The target was putative tail tubular protein A, possibly just one domain of it.

Target sequence: MQLLEAINISLRAIGESEVVSESTSNPTAGIIKSAITQHRRSLLATGWWFNTVEQTITPTADYRITPPSNALAIYGITGNKLAVRDGWLYDLINQSNRFTEATYIKAFIDYDFEDLPEYAAQYIANRVAAETYRNDIGVDSNFQSLTSDSEECYSLLFREHARNQSRSTVQSRRFRKVNSARFV

Starting binder sequence: DFEDALKRFKRKLRDFADDVEDVDDDIDEDWLRNSFEQLFDMFADRLYGDDDARKRLRSIFESFIRAFFENQ

Co-folded model of the target and the binder:
């Protein structure tokens, strides 16, 4: 989905004229673009199959590691505890930004809106449209419909993620049962 | 309607649980908790301005979370 399309979904939801460029000076479109950015970063920060990168990084000659430039979150995989301080990877256990060994990390990468899977883009667009509608008009049946659309997109994205985590038909872990009698 | 939203929320929680039923042990528990919280937040938004309804929704959510993760 193009960013312009997502902006215009929100503008149409509140009965405003569409814009012809994502670089518009329209103040309402500016608020919508900011909301799209906020929801995109929030979604990506939780980590999904499409934005999770695992890699081994070898320290430079001065024993420091530059983290991935577009990482929203970084984790040590091998029991190490990592943070970013002053632009360098930092070992919280050893309290140092110097590394003498290769370090294995997992990072959640921030992607542009146009690079997202379609259900992620649709979720963000519909969530922002619902938020824009609530802020401008209020909570009514149209708001309920917009919120329902975003919920369906999130459900489809969640399912796609679960399918991407399922690697084999030979062995699958059963999740802990939810007693359906408690929820029916 | 509030009761309608609760019924739909319970159904969505069950649908999410079913989607992960056959998934490998690699699904991170913290990831699942956060994803369930996101679903809760979207339903809580439908109840904007009704604090009592939102508290009931939270109670249902917390019961689901305990049932989902404690029956290991």
């Amino acid at each position: 989905m193009q960013l312009l399309e997502a902006i215009n979904i929100s503008l149409r939801a509140i009965g405003e004229s569409e814009v012809v460029s994502e670089s518009t000076s329209n103040p309402t479109a500016g608020i919508i673009k900011s909301a799209i950015t906020q929801h995109r970063r929030s979604l990506l920060a939780t980590g999904w199959w499409f934005n999770t990168v695992e890699q081994t990084i070898t320290p430079t000659a001065d024993y420091r590691i530059t983290p991935p430039s577009n990482a929203l979150a970084i984790y040590g995989i091998t029991g190490n505890k990592l943070a970013v301080r002053d632009g360098w990877l930092y070992d919280l256990i050893n309290q140092s930004n110097r590394f003498t060994e290769a370090t294995y990390i997992k990072a959640f990468i921030d992607y542009d809106f146009e690079d997202l899977p379609e259900y992620a883009a649709q979720y963000i667009a519909n969530r922002v449209a619902a938020e824009t509608y609530r802020n401008d008009i209020g909570v009514d049946s149209n708001f309920q419909s917009l919120t329902s659309d975003s919920e369906e997109c999130y459900s489809l994205l969640f399912r796609e993620h679960a399918r991407n985590q399922s690697r084999s038909t030979v062995q699958s872990r059963r999740f802990r049962k939810v007693n359906s009698a408690r929820f029916v | 309607d509030f009761e309608d939203a609760l019924k739909r929320f319970k159904r969505k929680l069950r649908d999410f649980a079913d989607d992960v039923e056959d998934v490998d042990d690699d699904i991170d528990e913290d990831w699942l908790r956060n994803s369930f919280e996101q679903l809760f937040d979207m339903f809580a938004d439908r109840l904007y301005g009704d604090d009592d309804a939102r508290k009931r929704l939270r109670s249902i959510f917390e019961s689901f979370i305990r049932a989902f993760f404690e029956n290991q």

All structures and effects on binding described here were computed, so they are presumably reasonable estimates, but none was measured.

## Mutant 1: F16M, W31F

In the starting binder, the first reference, F16 in helix 1 lay against target Y154, S155 and F158. W31 in helix 2 hydrogen-bonded to the target's G47 backbone and rested on W48, F158 and H161. Together, F16M and W31F within the binding region were predicted to favor binding, and this mutant became the reference.

The pose shifted. M16 touched only target F158, while F31 sat among T46, G47, W48, F158 and H161. The smaller hydrophobic side chains may have let the helices settle better around F158, though neither edit was tested alone.

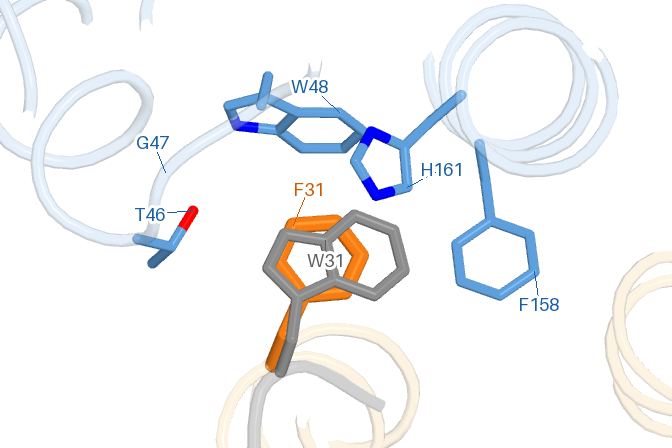
W31F beside target T46, G47, W48, F158 and H161, with the old side chain gray, the new one orange and target residues blue. Dashes in these pictures mark polar contacts in a single prediction; a bond that most other predictions lack is treated as absent in the text.

## Mutant 2: K12I, N34R, M42I

Binder K12 formed a salt bridge with target E152. In helix 2, N34 touched target T46, and M42 spanned Y123, R127, S150, E151 and Y154. Here K12I, N34R and M42I raised predicted binding, and all three were carried into the new reference.

The pose moved again. I12 leaned on target E151, and binder R11 picked up a salt bridge to E152. R34 hydrogen-bonded to the target's T46 backbone and reached F108, while I42 kept methionine's partners except S150. Arginine's reach and isoleucine's lower flexibility could both have helped.

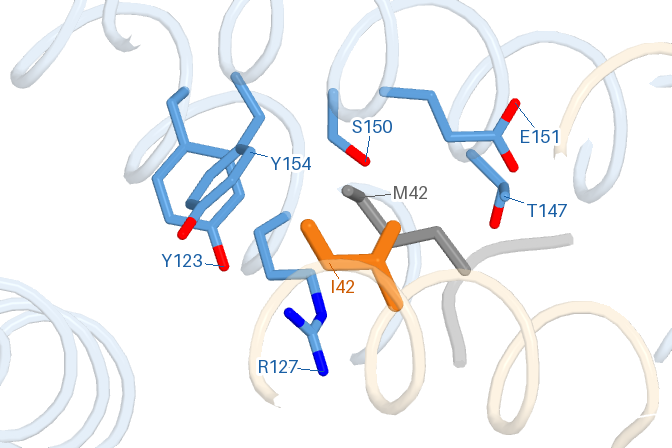
M42I with target Y123, R127, T147, S150, E151 and Y154.

## Mutant 3: D22N, F31W, Y48E

Binder D22 had no stable partner, F31 occupied the target patch around W48 and H161, and loop residue Y48 covered target R134 and V139. As modelled, D22N with F31W and Y48E was a loss for binding.

N22 only grazed target S166, and E48 scarcely reached tyrosine's partners. W31 hydrogen-bonded to the target backbone at T46 and G47, but binder R34 lost T46 and F108. The larger ring may have displaced that arginine.

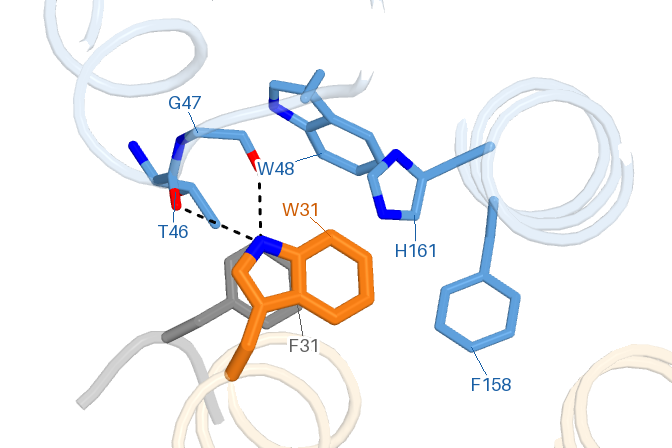
F31W with target T46, G47, W48, F158 and H161.

## Mutant 4: R8V, R34I, R46E

Binder R8 hydrogen-bonded to the target's S148 backbone and paired with E151 and E152. R34 held target T46 and F108, and R46 engaged Q144, T147, S148 and E151. The edits R8V, R34I and R46E had a roughly neutral influence on predicted binding, and the reference stayed.

V8 hardly met target E151, I34 kept only its packing against T46, and E46 touched T147 with its charge close to that of E151. Binder I12 gained target S155. The arginines' polar bonds apparently added little net benefit, perhaps because water competes well for such partners.

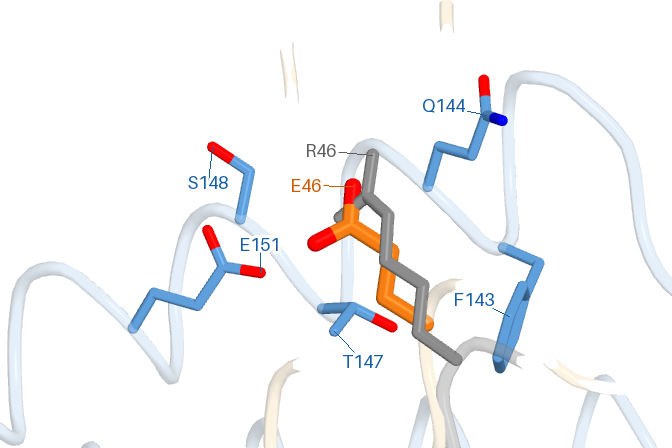
R46E with target F143, Q144, T147, S148 and E151.

## Mutant 5: M16D, I27L, Q38E

Binder M16 rested on target F158 and loop residue I27 on A162, while Q38 hydrogen-bonded to Y123 and lay against Y154. Here M16D, I27L and Q38E lowered predicted binding sharply.

L27 added target Q165, and E38 added a salt bridge to R127. However, D16 placed a carboxylate against target F158. Stripping water from a charge to set it on a hydrophobic ring is costly, which made this edit the likeliest cause.

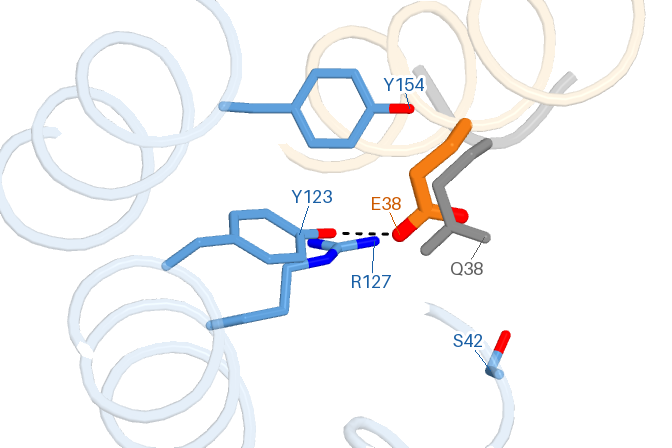
Q38E with target S42, Y123, R127 and Y154.

## Mutant 6: R8Y, F31I, L32F

Binder R8 engaged target S148, E151 and E152. F31 contacted T46, G47, W48, F158 and H161, and its neighbor L32 also touched F158. By the predictions, R8Y with F31I and L32F was a large loss for binding.

Y8 still reached both target glutamates, and F32 added H161. I31 lost target W48 and F158 and only brushed the rest. A short, branched side chain probably could not fill the ring's space, even with a new ring next door.

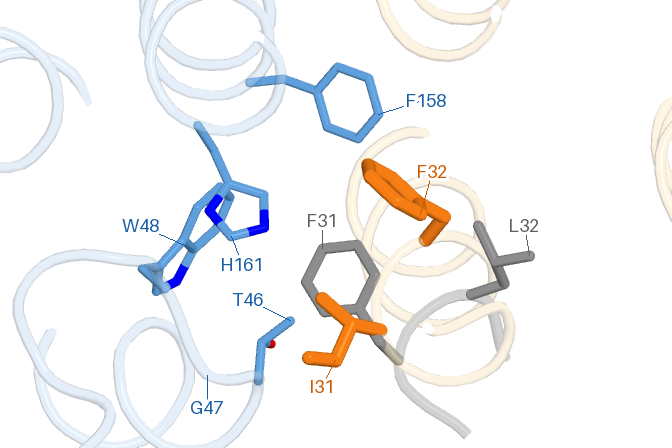
F31I and L32F with target T46, G47, W48, F158 and H161.

## Mutant 7: D19L, D24Y, I42F

Binder D19 touched target F158 and paired with R159, and loop residue D24 paired with R173. I42 sat among target Y123, R127, E151 and Y154. D19L, D24Y and I42F within the binding region were predicted to strongly disfavor binding.

L19 gave up the salt bridge but reached target A162, and Y24 found no lasting partner. F42 kept isoleucine's neighbors, yet binder R8 and R11 lost contacts with target S148 and E152. Crowding by the ring or the missing charge pairs could have been responsible.

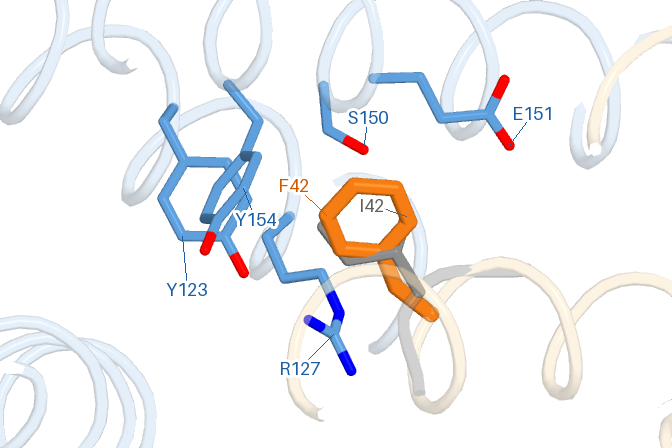
I42F with target Y123, R127, S150, E151 and Y154.

## Mutant 8: R8W, F43Y, D45H

Binder R8 and F43 both contacted target E151, with R8 also reaching S148 and E152, while D45 paired with R127. Here R8W, F43Y and D45H greatly lowered computed binding.

W8 made no stable contact, and Y43 hydrogen-bonded to target E151. H45 traded the salt bridge for contacts with target A130, E131, R134 and F143, and binder I42 lost R127. Removing an acid beside two target arginines may have cost more than the new contacts returned.

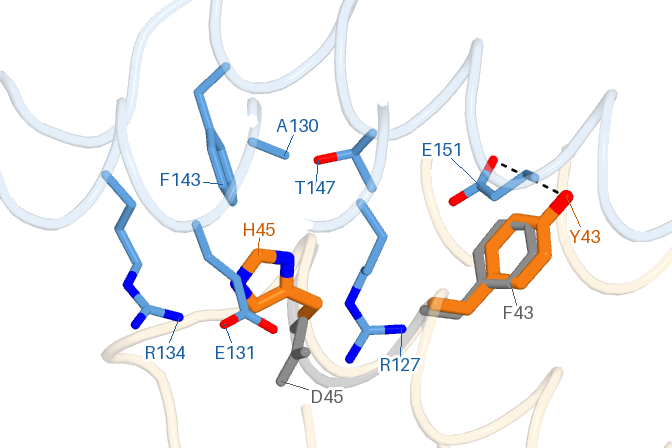
D45H and F43Y with target R127, A130, E131, R134, F143, T147 and E151.

## Mutant 9: R8E, Y48Q

Binder R8 faced target S148, E151 and E152, and Y48 lay over R134 and V139. As modelled, R8E with Y48Q was essentially a non-event for binding, and neither edit was kept.

E8 sat near the like charge of target E152, and Q48 hydrogen-bonded to R134. Binder L13 and F64 gained contact with target F183. Tolerance of a charge reversal suggested that R8's salt bridges were dispensable.

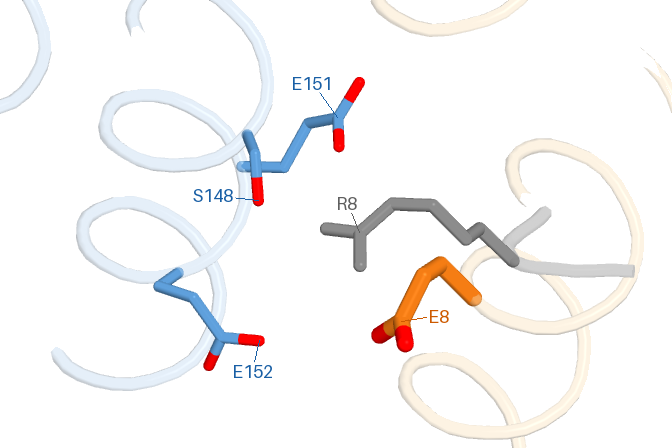
R8E with target S148, E151 and E152.

## Mutant 10: D24G, S35A

Binder D24 held target R173 through both its charge and a hydrogen bond to the target backbone. S35 touched F158, and its own backbone hydrogen-bonded to Y154. D24G and S35A were predicted to have a largely neutral influence on binding, leaving the reference unchanged.

A35 preserved serine's contacts, so the hydroxyl seemed unnecessary. G24 lost target R173, while binder D26 found T169, which may have compensated.

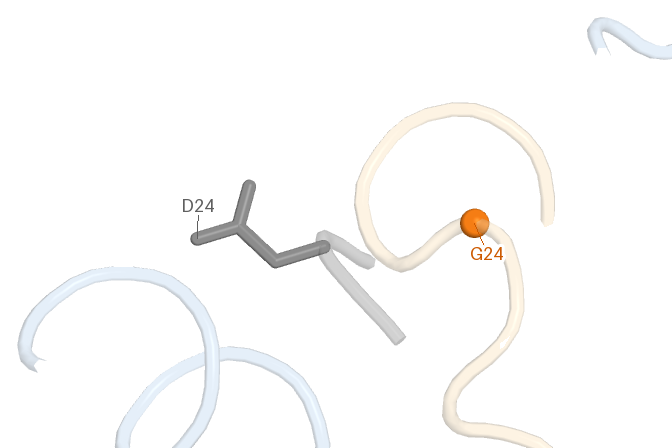
D24G, with the old binder overlaid on the new pose and no target residue near enough to draw.

## Mutant 11: F31L, R46Q

Binder F31 stretched from target T46, G47 and W48 to F158 and H161, and R46 engaged Q144, T147, S148 and E151. Here F31L with R46Q lowered expected binding.

Q46 touched target T147 and hydrogen-bonded to E151, while L31 retained only H161. Because R46 had been replaced without a net penalty in mutant 4, the missing ring was the likelier cause. Hydrophobicity alone did not seem enough at position 31.

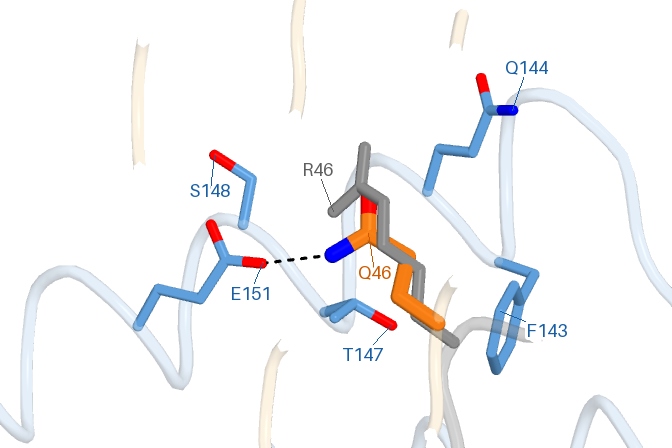
R46Q with target F143, Q144, T147, S148 and E151.

## Mutant 12: S35M, R46Y

Binder S35 sat by target Y154 and F158, and R46 formed hydrogen bonds to Q144 and S148 and a salt bridge to E151. By the predictions, S35M with R46Y was a heavy loss for binding.

M35 pressed against both target rings, and Y46 lay on Q144 and T147 without polar bonds. Binder D19 lost target F158, and R11 lost E152. Methionine may have overfilled a space that suited serine or alanine, although tyrosine could have contributed.

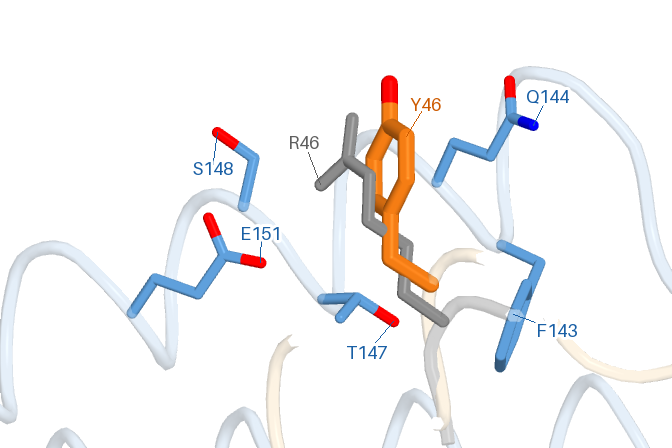
R46Y with target F143, Q144, T147, S148 and E151.

## Mutant 13: R8H, R46S, Y48I

Binder R8 and R46 shared target S148 and E151, with R46 also holding Q144 and T147. Y48 covered R134 and V139. R8H, R46S and Y48I within the binding region had little predicted influence on binding and were not adopted.

H8 touched target S148, S46 touched F143, and I48 only skimmed R134. Binder I12 gained target E152 and S155, and M16 gained Y154. This extra packing may have offset the lost bonds, and all three edited positions again looked adaptable.

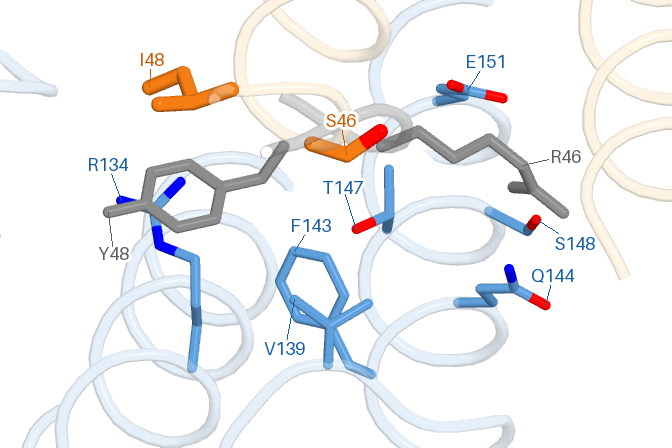
R46S and Y48I with target R134, V139, F143, Q144, T147, S148 and E151.

## Mutant 14: R11K, M16E

Binder R11 paired with target E152, and M16 lay against F158. Here R11K and M16E lowered predicted binding steeply.

K11 kept the charge but had no stable partner, and binder R8 lost target S148. E16 remained against target F158. As in mutant 5, an acid on this hydrophobic ring was the main suspect.

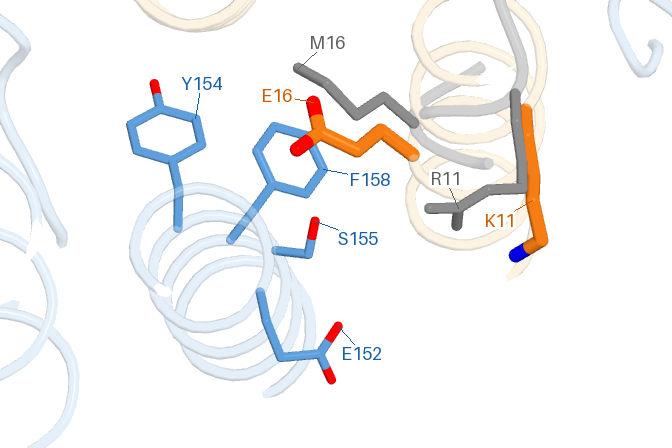
M16E and R11K with target E152, Y154, S155 and F158.

## Mutant 15: R11M, Q38D, D45E

Binder R11 and D45 formed salt bridges with target E152 and R127, respectively, and Q38 contacted Y123 and Y154. As modelled, R11M with Q38D and D45E was a loss for binding.

M11 made no lasting contact. The shorter D38 hydrogen-bonded to target T46 and Y154 instead of Y123, and the longer E45 switched from R127 to R134. Side-chain length may have mattered for reaching the original partners, though the three effects could not be separated.

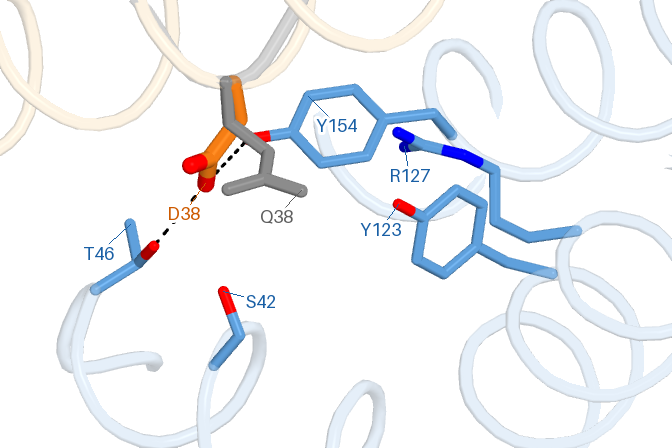
Q38D with target S42, T46, Y123, R127 and Y154.

## Mutant 16: M16F, D24H, D45E

Binder M16 touched target F158, while D24 and D45 paired with R173 and R127, respectively. The combination of M16F, D24H and D45E was predicted to disfavor binding.

The pose shifted. F16 added target Y154, H24 had no stable partner, and E45 again moved to R134. Binder R8 lost target S148, and R11 lost E152. The restored ring may have nudged helix 1 out of place, but D45E had also featured in the previous setback.

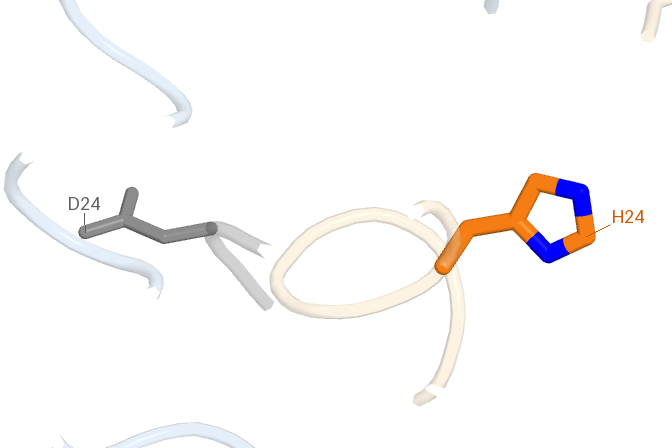
D24H, shown with the old binder superposed on the new pose and no target residue within drawing range.

## Mutant 17: D22K, D25Y, F31T

Binder D22 and D25 had no consistent target contacts, whereas F31 filled the patch around target W48, F158 and H161. Here D22K, D25Y and F31T lowered computed binding.

K22 remained unengaged, and Y25 reached target Q165 and S166, hydrogen-bonding to the latter's backbone. T31 made only glancing contact with target T46, G47, F108 and H161. The new loop contacts apparently could not make up for the missing ring.

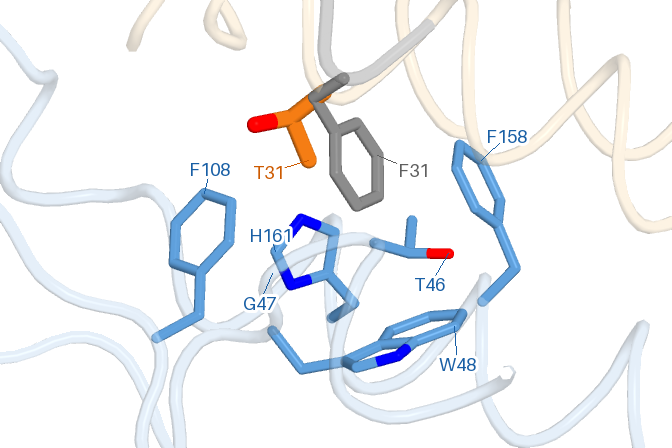
F31T with target T46, G47, W48, F108, F158 and H161.

## Mutant 18: R8H, F31V

Binder R8 engaged target S148, E151 and E152, and F31 contacted T46, G47, W48, F158 and H161. By the predictions, R8H with F31V was a large loss for binding.

H8 hydrogen-bonded to target E151. V31 fell short of W48 and F158, and binder R34 lost target F108. Since R8H had been tolerated in mutant 13, valine's small size was the more probable cause.

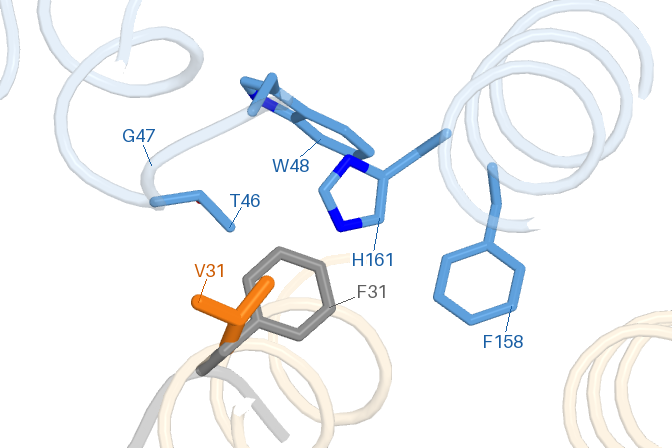
F31V with target T46, G47, W48, F158 and H161.

## The best design and what the target favored

Mutant 2 was the best design overall, carrying K12I, F16M, W31F, N34R and M42I. It was predicted to bind far better than the starting binder, with a confidently modelled interface.

Final binder sequence: DFEDALKRFKRILRDMADDVEDVDDDIDEDFLRRSFEQLFDIFADRLYGDDDARKRLRSIFESFIRAFFENQ

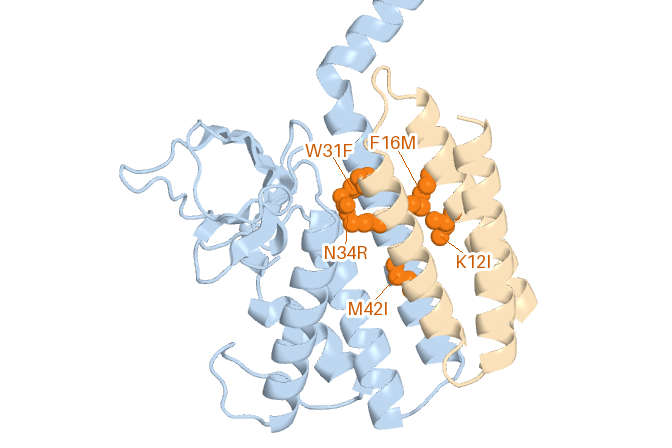
The whole final complex, with the target pale blue, the binder pale orange and side chains that differ from the start as orange spheres.

The predictions favored close hydrophobic packing around target F158 and Y154, although edits always came in groups, so each preference remained an inference. The clearest was for phenylalanine at binder position 31, against target T46, G47, W48, F158 and H161. Every mutant that replaced it, whether with something smaller or with tryptophan, fared worse. Position 16 did best with methionine against target F158, and both mutants with an acid there fell sharply. Position 35 suited a small residue such as serine or alanine, and position 42 did best with isoleucine among target Y123, R127, E151 and Y154.

Around this core, the predictions favored retaining binder R11, D19, Q38 and D45, facing target E152, R159, Y123 and R127, respectively. Binder positions 8, 24, 34, 46 and 48 accepted some replacements despite losing contacts, although large aromatics at 8, 24 or 46 appeared only in much poorer mutants. The main things to avoid, on these predictions, were losing the ring at 31, placing an acid at 16, and adding bulk at 35 or 42.